Refining a nanobody against a Bradyrhizobium beta helix protein

The nanobody covered a patch of strands and adjoining loops, dotted with aromatic and charged side chains, on a right handed beta helix domain-containing protein from Bradyrhizobium. All structures and outcomes described here were computed, and none was measured.

Target sequence: MTITRPGAVIENVIINGTLSVKAANVTIKNCIIQNFGWWGIEGEGAANLRIENCDIIGPGAKAASNSAILGSGTFVGNDIRGVTIGIQTTDGASTIRDNYIHDLASGVADPHYDGITVLGRQNQVVIEHNTISVPNDHGTAAVFIKNDFGPIDDVVVRNNLMYGDPSYAMYVAAITPNGTITNVVIENNYIERGAYGYIAVENSKPIIRNNVEWNNHVDPIPYPR

Starting nanobody: QVQLVESGGGLVQPGGRLRLSCAASGFTFGGYIMQWYRQSPGTERELVAAISPLGKIKDYGDSVKGRFTISRDNAKTTVYLEMNSLKPEDTATYYCSARFGFDEYWGRGTQVTVSS

Backbone model:
């Protein structure tokens, strides 16, 4: 299904297959998106995209690596499962709030198991009050901030629950020559330790404060070395 | 097995045009950022162009802006570089690269020579 009408509202429907958004100011709400291949919602380049209270259900263990949402915008209150990557945001601003990302796909040939990724060329990204589970064997992260596509500035990750057994619950990794990662704040999250630690930091200087161990809600997490 | 195979390089006169192709296999192509890099002897490898997973967002090195165009065809798992108004300083080996976080794949490169 392809949306080409600016300001369109898609609501209260079941969509079988990929939903491609090719217009500004589109709202998708109270929908079920299912039976898609690589992408649930293709929203790259769609200005002011809103995705609210949707169930986005990936094909599960039969899928190649895929993502429920690709794009920038406001993504609120969604239930996302059966994909390898929950939400991929790139280029511009995003608010990612109140989502439940869980039961990621397993057994795919080229696995990237991530809750939320920030791909680069971005500013003004807020990731708050999400529940993100990555219990997958060979899982990478609940939140992966990376400069794959360009510089990143002004990212706040706050009041999230991140659990499961990925390599790290979070990465803040400037591992390419494609720009810097600056002004990242990671605060007031409940975090379960991944296989190698809580937060991996590479070539970046995030402010990390007031994050606590998920299992006891009391112990502060250690700062990355 | 991951493969990136560049083609379309060659010898061209200044002001000329070339189109490079990079055919990809062995990974989920549509999920990756695709890039072109170049390197000449005695220099560091430099980013020429990058393209987002759906091809809607493109970025270029300052030295090639306005002259080069990156594109991709996800159905054919191929990325392209259209090179116009070529200059002698564009002489280099051009490499196709695919990236998703820590996963990075490279082609073997194709030679572009801009000379009279």
């Amino acid at each position: 299904m392809t949306i080409t009408r600016p300001g369109a509202v898609i609501e209260n429907v079941i969509i079988n297959g990929t939903l491609s958004v090719k217009a500004a100011n589109v709202t998708i709400k109270n929908c079920i998106i299912q039976n898609f291949g690589w992408w649930g919602i293709e929203g790259e380049g769609a200005a002011n995209l809103r995705i609210e209270n949707c169930d986005i259900i990936g094909p599960g263990a039969k899928a190649a690596s895929n993502s429920a949402i690709l794009g920038s915008g406001t993504f609120v209150g969604n239930d996302i499962r059966g994909v390898t990557i929950g939400i991929q945001t790139t280029d511009g601003a995003s608010t990612i709030r109140d989502n439940y990302i869980h039961d990621l796909a397993s057994g795919v040939a080229d696995p990237h198991y991530d809750g939320i990724t920030v791909l680069g060329r971005q500013n003004q990204v807020v990731i708050e009050h999400n529940t993100i589970s990555v219990p997958n064997d060979h899982g990478t992260a609940a939140v992966f901030i990376k400069n794959d596509f360009g510089p990143i500035d002004d990212v706040v990750v706050r009041n999230n629950l991140m659990y499961g057994d990925p390599s790290y619950a979070m990465y803040v990794a400037a591992i390419t020559p494609n720009g810097t990662i600056t002004n990242v704040v990671i605060e007031n999250n409940y975090i379960e330790r991944g296989a190698y630690g809580y937060i991996a930091v590479e070539n970046s200087k995030p402010i990390i404060r007031n994050n606590v161990e998920w299992n006891n809600h009391v112990d502060p997490i250690p700062y990355p070395r | 097995q991951v493969q990136l195979v560049e083609s379309g390089g060659g010898l061209v006169q200044p002001g000329g045009r070339l189109r490079l192709s990079c055919a990809a296999s062995g990974f989920t192509f549509g999920g990756y950022i695709m890039q072109w890099y170049r390197q000449s002897p005695g220099t560091e490898r430099e980013l020429v162009a990058a393209i987002s997973p759906l091809g809607k967002i493109k970025d270029y090195g300052d030295s090639v802006k306005g002259r080069f165009t990156i594109s991709r065809d996800n159905a054919k798992t191929t990325v392209y570089l259209e090179m116009n108004s070529l200059k002698p300083e564009d002489t280099a080996t051009y490499y196709c690269s695919a990236r998703f976080g820590f996963d990075e794949y490279w082609g073997r490169g194709t030679q572009v020579t801009v000379s009279s």

Residues are numbered sequentially along each chain, not by an antibody scheme. Each trial made one mutation in the incumbent, the best design up to that point.

1. R99D reversed the charge of the binder's Arg99 in CDR3, which lay against target Asp148 and Thr176. When it was introduced, the predicted complex was far weaker, and the starting design stayed. No reliable binding geometry emerged, perhaps because the shorter, acidic side chain lost reach and repelled Asp148.

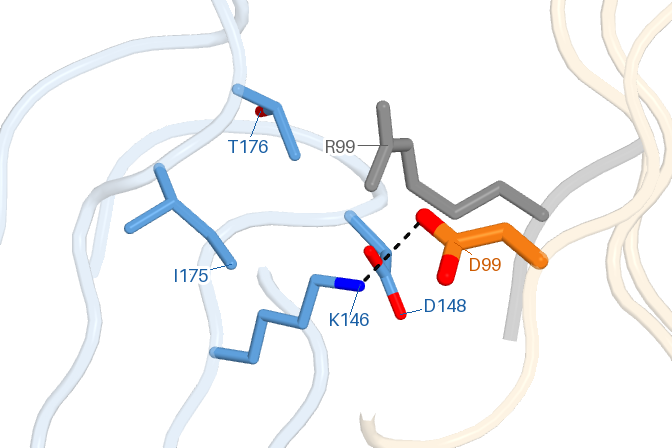
R99D near target Lys146, Asp148 and Thr176, with the old side chain gray, the new one orange and target residues blue. Here and below, any dashes link polar atoms that lie close in one sampled model; the text goes by what most predictions agree on, which may be fewer bonds.

2. F100Q replaced the next CDR3 residue, Phe100, whose ring touched target Ile85 and His112. The variant was predicted to bind far more strongly and became the incumbent. Gln100 hydrogen-bonded to His112 through both side chain and backbone, while binder Ile33 gained contact with target Leu119. A polar partner apparently suited this histidine better than a hydrophobic ring.

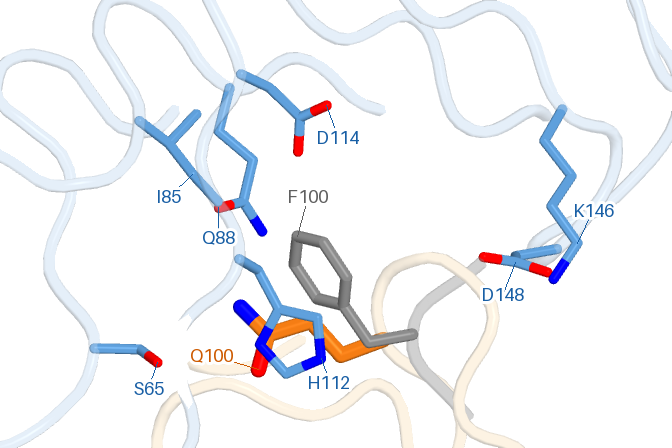
F100Q with target Ile85, Gln88 and His112.

3. R99H returned to binder Arg99, which touched target Asp148 and Thr176 but also sat near the similarly charged Lys146. With histidine in place, modelled binding fell sharply, so arginine stayed. His99 only grazed Asp148, suggesting that lost contact outweighed any relief from repulsion.

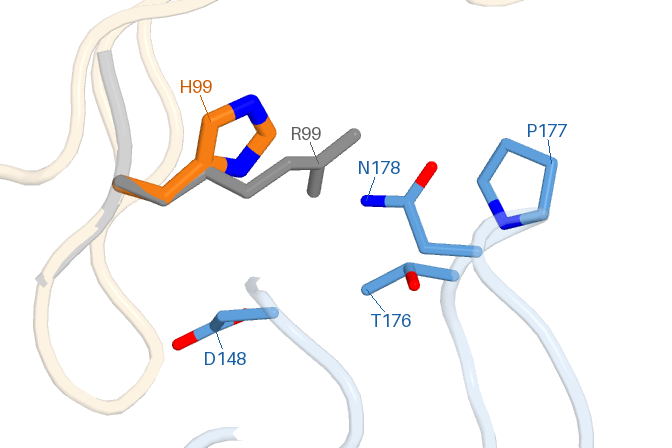
R99H with target Asp148, Thr176 and Pro177.

4. D59G removed the side chain of Asp59 in CDR2, which formed a salt bridge with target Arg121. The computed complex was much weaker, and the mutation was dropped. The binder could not be placed reliably; losing the charge pair and loosening the backbone may both have contributed.

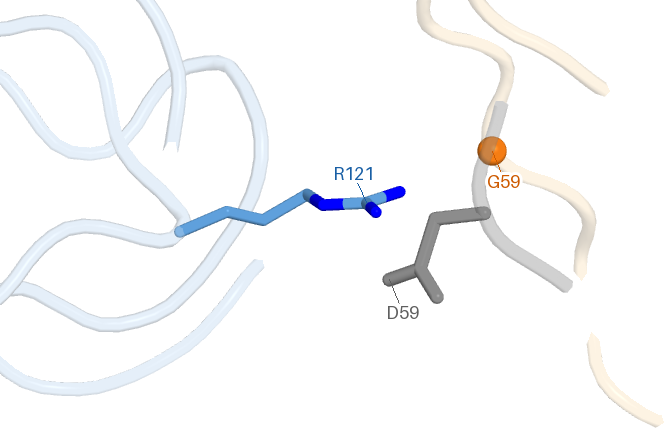
D59G with target Arg121.

5. G31N added a side chain to Gly31 in CDR1, which lightly brushed target Trp38, Trp39 and Gln88. The variant was expected to bind more weakly than the incumbent and was set aside. Asn31 met target Ser65, and some contacts formed elsewhere, but binder Thr28, Tyr32 and Tyr37 lost their packing against target Asp110, His112 and Pro177, respectively. Accommodating asparagine probably shifted the binder.

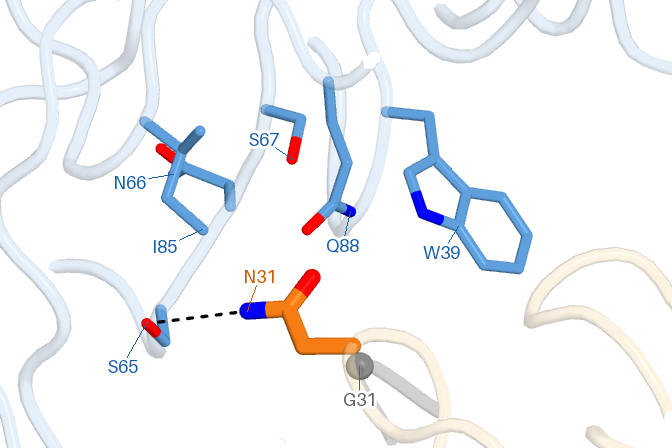
G31N with target Trp39, Ser65 and Gln88.

6. I33L moved the branch point of Ile33 in CDR1, which nestled against target Leu119, Asp148 and Phe149. With leucine in place, predicted binding fell steeply, and isoleucine was kept. No dependable arrangement of the complex emerged. Since these residues are alike in size and hydrophobicity, shape was the likely issue.

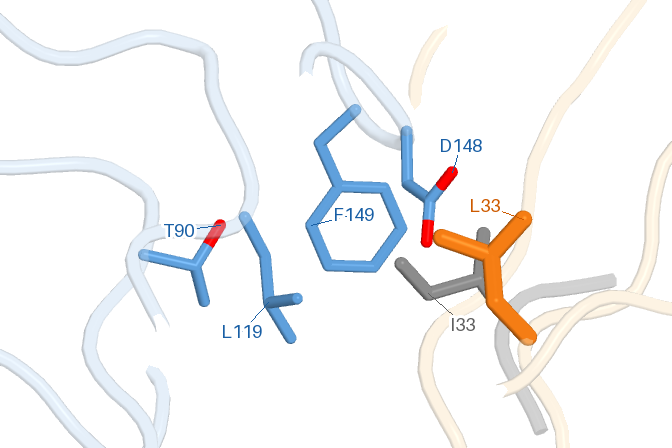
I33L with target Leu119, Asp148 and Phe149.

7. G31A added just a methyl group to binder Gly31, at the fringe of target Trp38, Trp39 and Gln88. When it was introduced, the modelled complex was far weaker, so glycine remained. Ala31 made only glancing contacts, binder Thr28 again lost its packing against target Asp110, and backbone hydrogen bonds from binder Gly55 to target Glu44 and binder Gln100 to target His112 disappeared. Alanine fared worse than the larger asparagine, so glycine's backbone freedom may have mattered more than size alone.

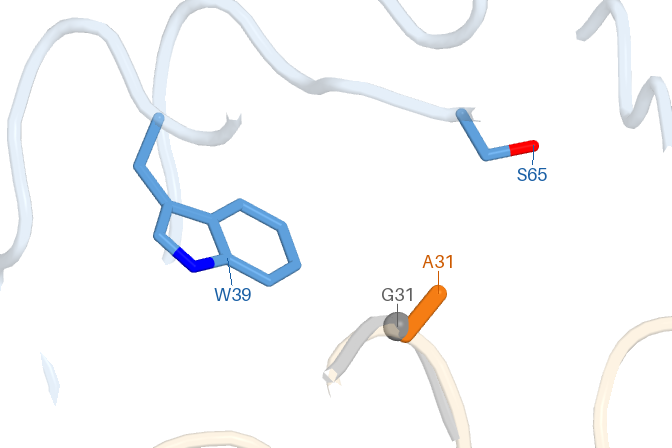
G31A with target Trp39 and Ser65.

8. I33R put a long, charged side chain where binder Ile33 touched target Leu119, Asp148 and Phe149. The variant was predicted to bind far more weakly and was discarded. Its placement on the target was uncertain. Although Asp148 offered an opposite charge, this result and the leucine one suggested a site fitted to isoleucine's shape.

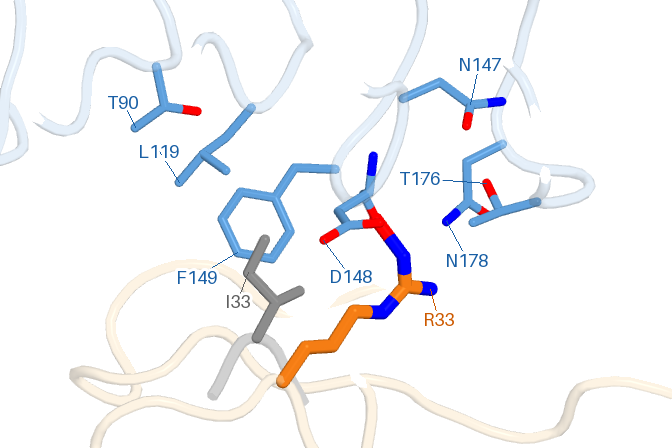
I33R with target Leu119, Asp148 and Phe149.

9. S52N enlarged Ser52 in CDR2, which hydrogen-bonded to target Glu44 and rested against Phe149. With asparagine in place, computed binding dropped greatly, leaving the incumbent unchanged. There was no trustworthy structure to inspect. Asparagine can also donate hydrogen bonds, but its amide may not have fitted where the small hydroxyl did.

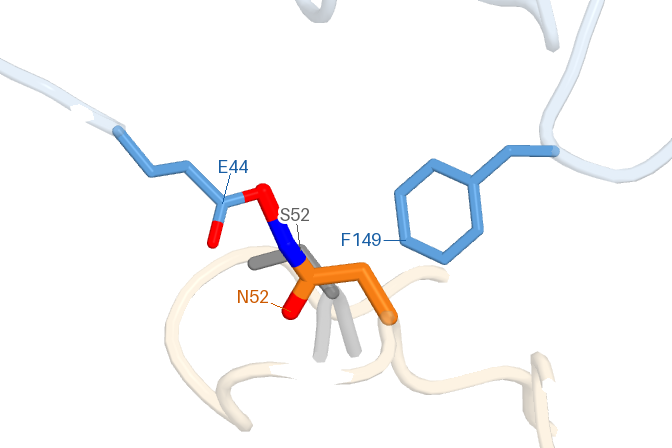
S52N with target Glu44 and Phe149.

10. I57S placed a small polar residue at Ile57 in CDR2, which leaned on target Asp91 and Phe149. The predicted complex was much weaker, and isoleucine stayed. Ser57 still touched Phe149 and hydrogen-bonded to Asp91, and the backbone of binder Lys58 bonded to target Arg121. However, binder Asp59 lost its salt bridge, and binder Tyr37 and Gly55 lost hydrogen bonds to target Asn178 and Glu44. Isoleucine's bulk probably helped keep those interactions aligned.

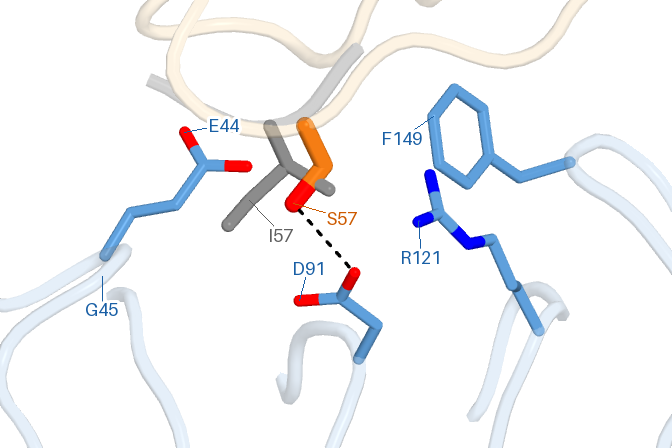
I57S with target Asp91, Arg121 and Phe149.

11. G30P put a rigid ring at Gly30 in CDR1, which scarcely reached target Trp38 and Trp39. The variant was expected to bind more strongly and became the incumbent, retaining F100Q. Pro30 settled against Trp38, and binder Phe102 gained contact with target Lys146. Proline often pairs well with aromatic rings, and it may also have steadied the loop.

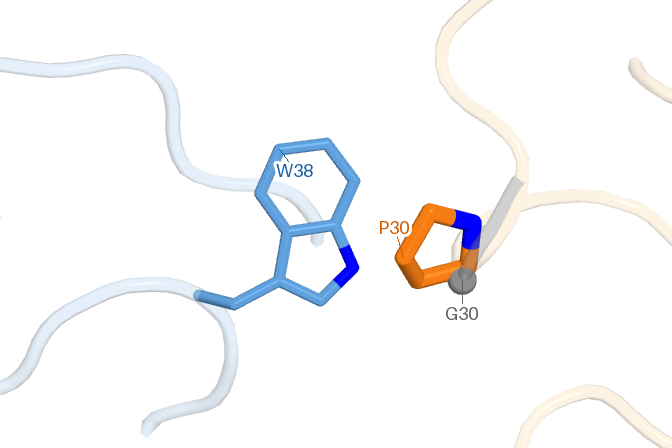
G30P with target Trp38.

12. F102Q exchanged an aromatic ring for an amide at Phe102 in CDR3, which touched target Thr140, Phe144, Lys146, Tyr171 and Ile175. With glutamine in place, predicted binding fell, and the mutation was rejected. Gln102 kept contact with Thr140 and Tyr171, hydrogen-bonding to the latter, and binder Thr28 reached target Ala64. This apparently could not replace the ring's broader packing: the substitution that suited position 100 met a more hydrophobic surface here.

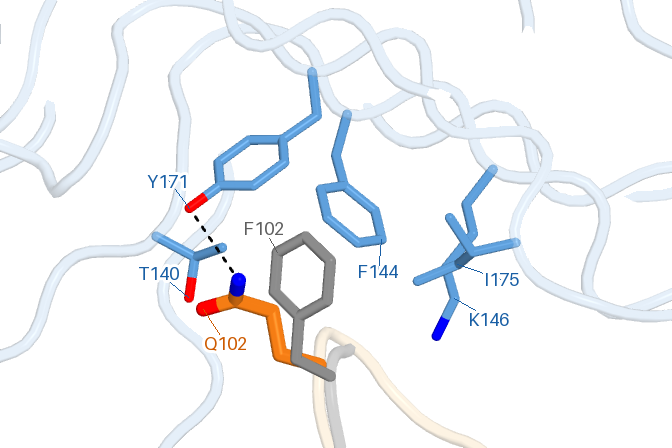
F102Q with target Thr140, Phe144, Tyr171 and Ile175.

13. R99N placed a neutral amide where binder Arg99 met target Asp148 and Thr176. When it was introduced, the computed complex was far weaker, and the incumbent held. Asn99 hardly reached Asp148, and binder Phe102 lost contact with target Lys146. All three replacements at position 99 were shorter than arginine, pointing to a need for its length and possibly its charge.

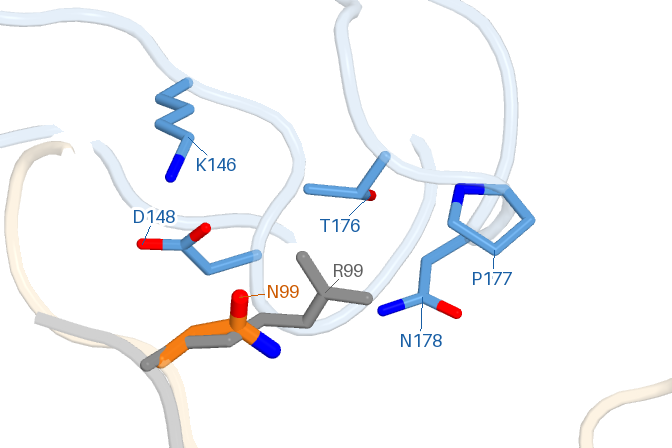
R99N with target Lys146, Asp148 and Thr176.

14. L54A trimmed Leu54 in CDR2, which touched target Trp39, Glu42, Glu44 and Leu70 and made a backbone hydrogen bond to Glu44. The variant was predicted to bind more strongly and became the incumbent. Ala54 kept all of these interactions except that with Leu70. Binder Pro53 moved from Trp39 to Leu70, and binder Pro30 picked up Trp39. Binder Thr28 traded target Trp38 for Ser65 and lost a hydrogen bond to Asp110. Less hydrophobic bulk beside the glutamates may have let the loops settle more comfortably.

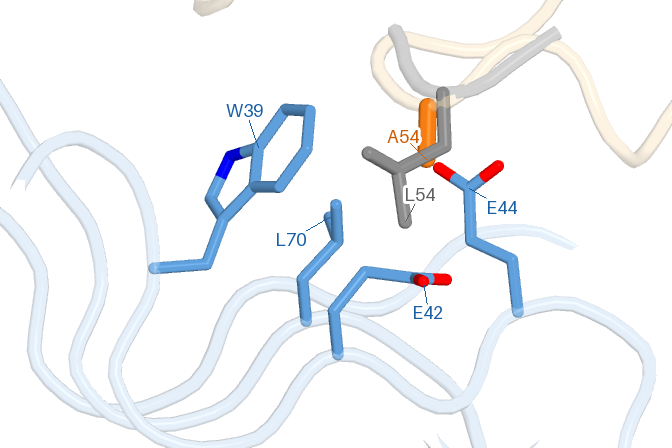
L54A with target Trp39, Glu42, Glu44 and Leu70.

The best design overall combined F100Q, G30P and L54A. It was predicted to bind far better than the starting nanobody, with a confidently modelled interface.

Final nanobody: QVQLVESGGGLVQPGGRLRLSCAASGFTFPGYIMQWYRQSPGTERELVAAISPAGKIKDYGDSVKGRFTISRDNAKTTVYLEMNSLKPEDTATYYCSARQGFDEYWGRGTQVTVSS

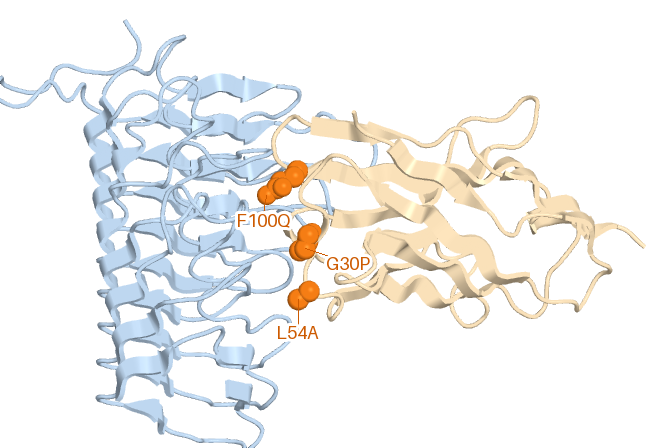
The final complex, with the target pale blue, the binder pale orange and the side chains from G30P, L54A and F100Q as orange spheres.

Against this target, the predictions favored a CDR3 with a long arginine at 99 reaching target Asp148 and Thr176, a hydrogen-bonding glutamine at 100 facing His112, and an aromatic ring at 102 against Phe144, Tyr171 and Ile175. In CDR1, they favored proline at 30 on the target's tryptophans, glycine at 31, and isoleucine at 33 against Leu119 and Phe149. In CDR2, they favored a small serine at 52 and alanine at 54 beside target Glu44, isoleucine at 57 on Phe149, and aspartate at 59 paired with Arg121. The changes to avoid were shortening 99, adding a side chain at 31, reshaping 33, enlarging 52, removing the charge at 59, and trading hydrophobic packing at 57 or 102 for a hydrogen bond.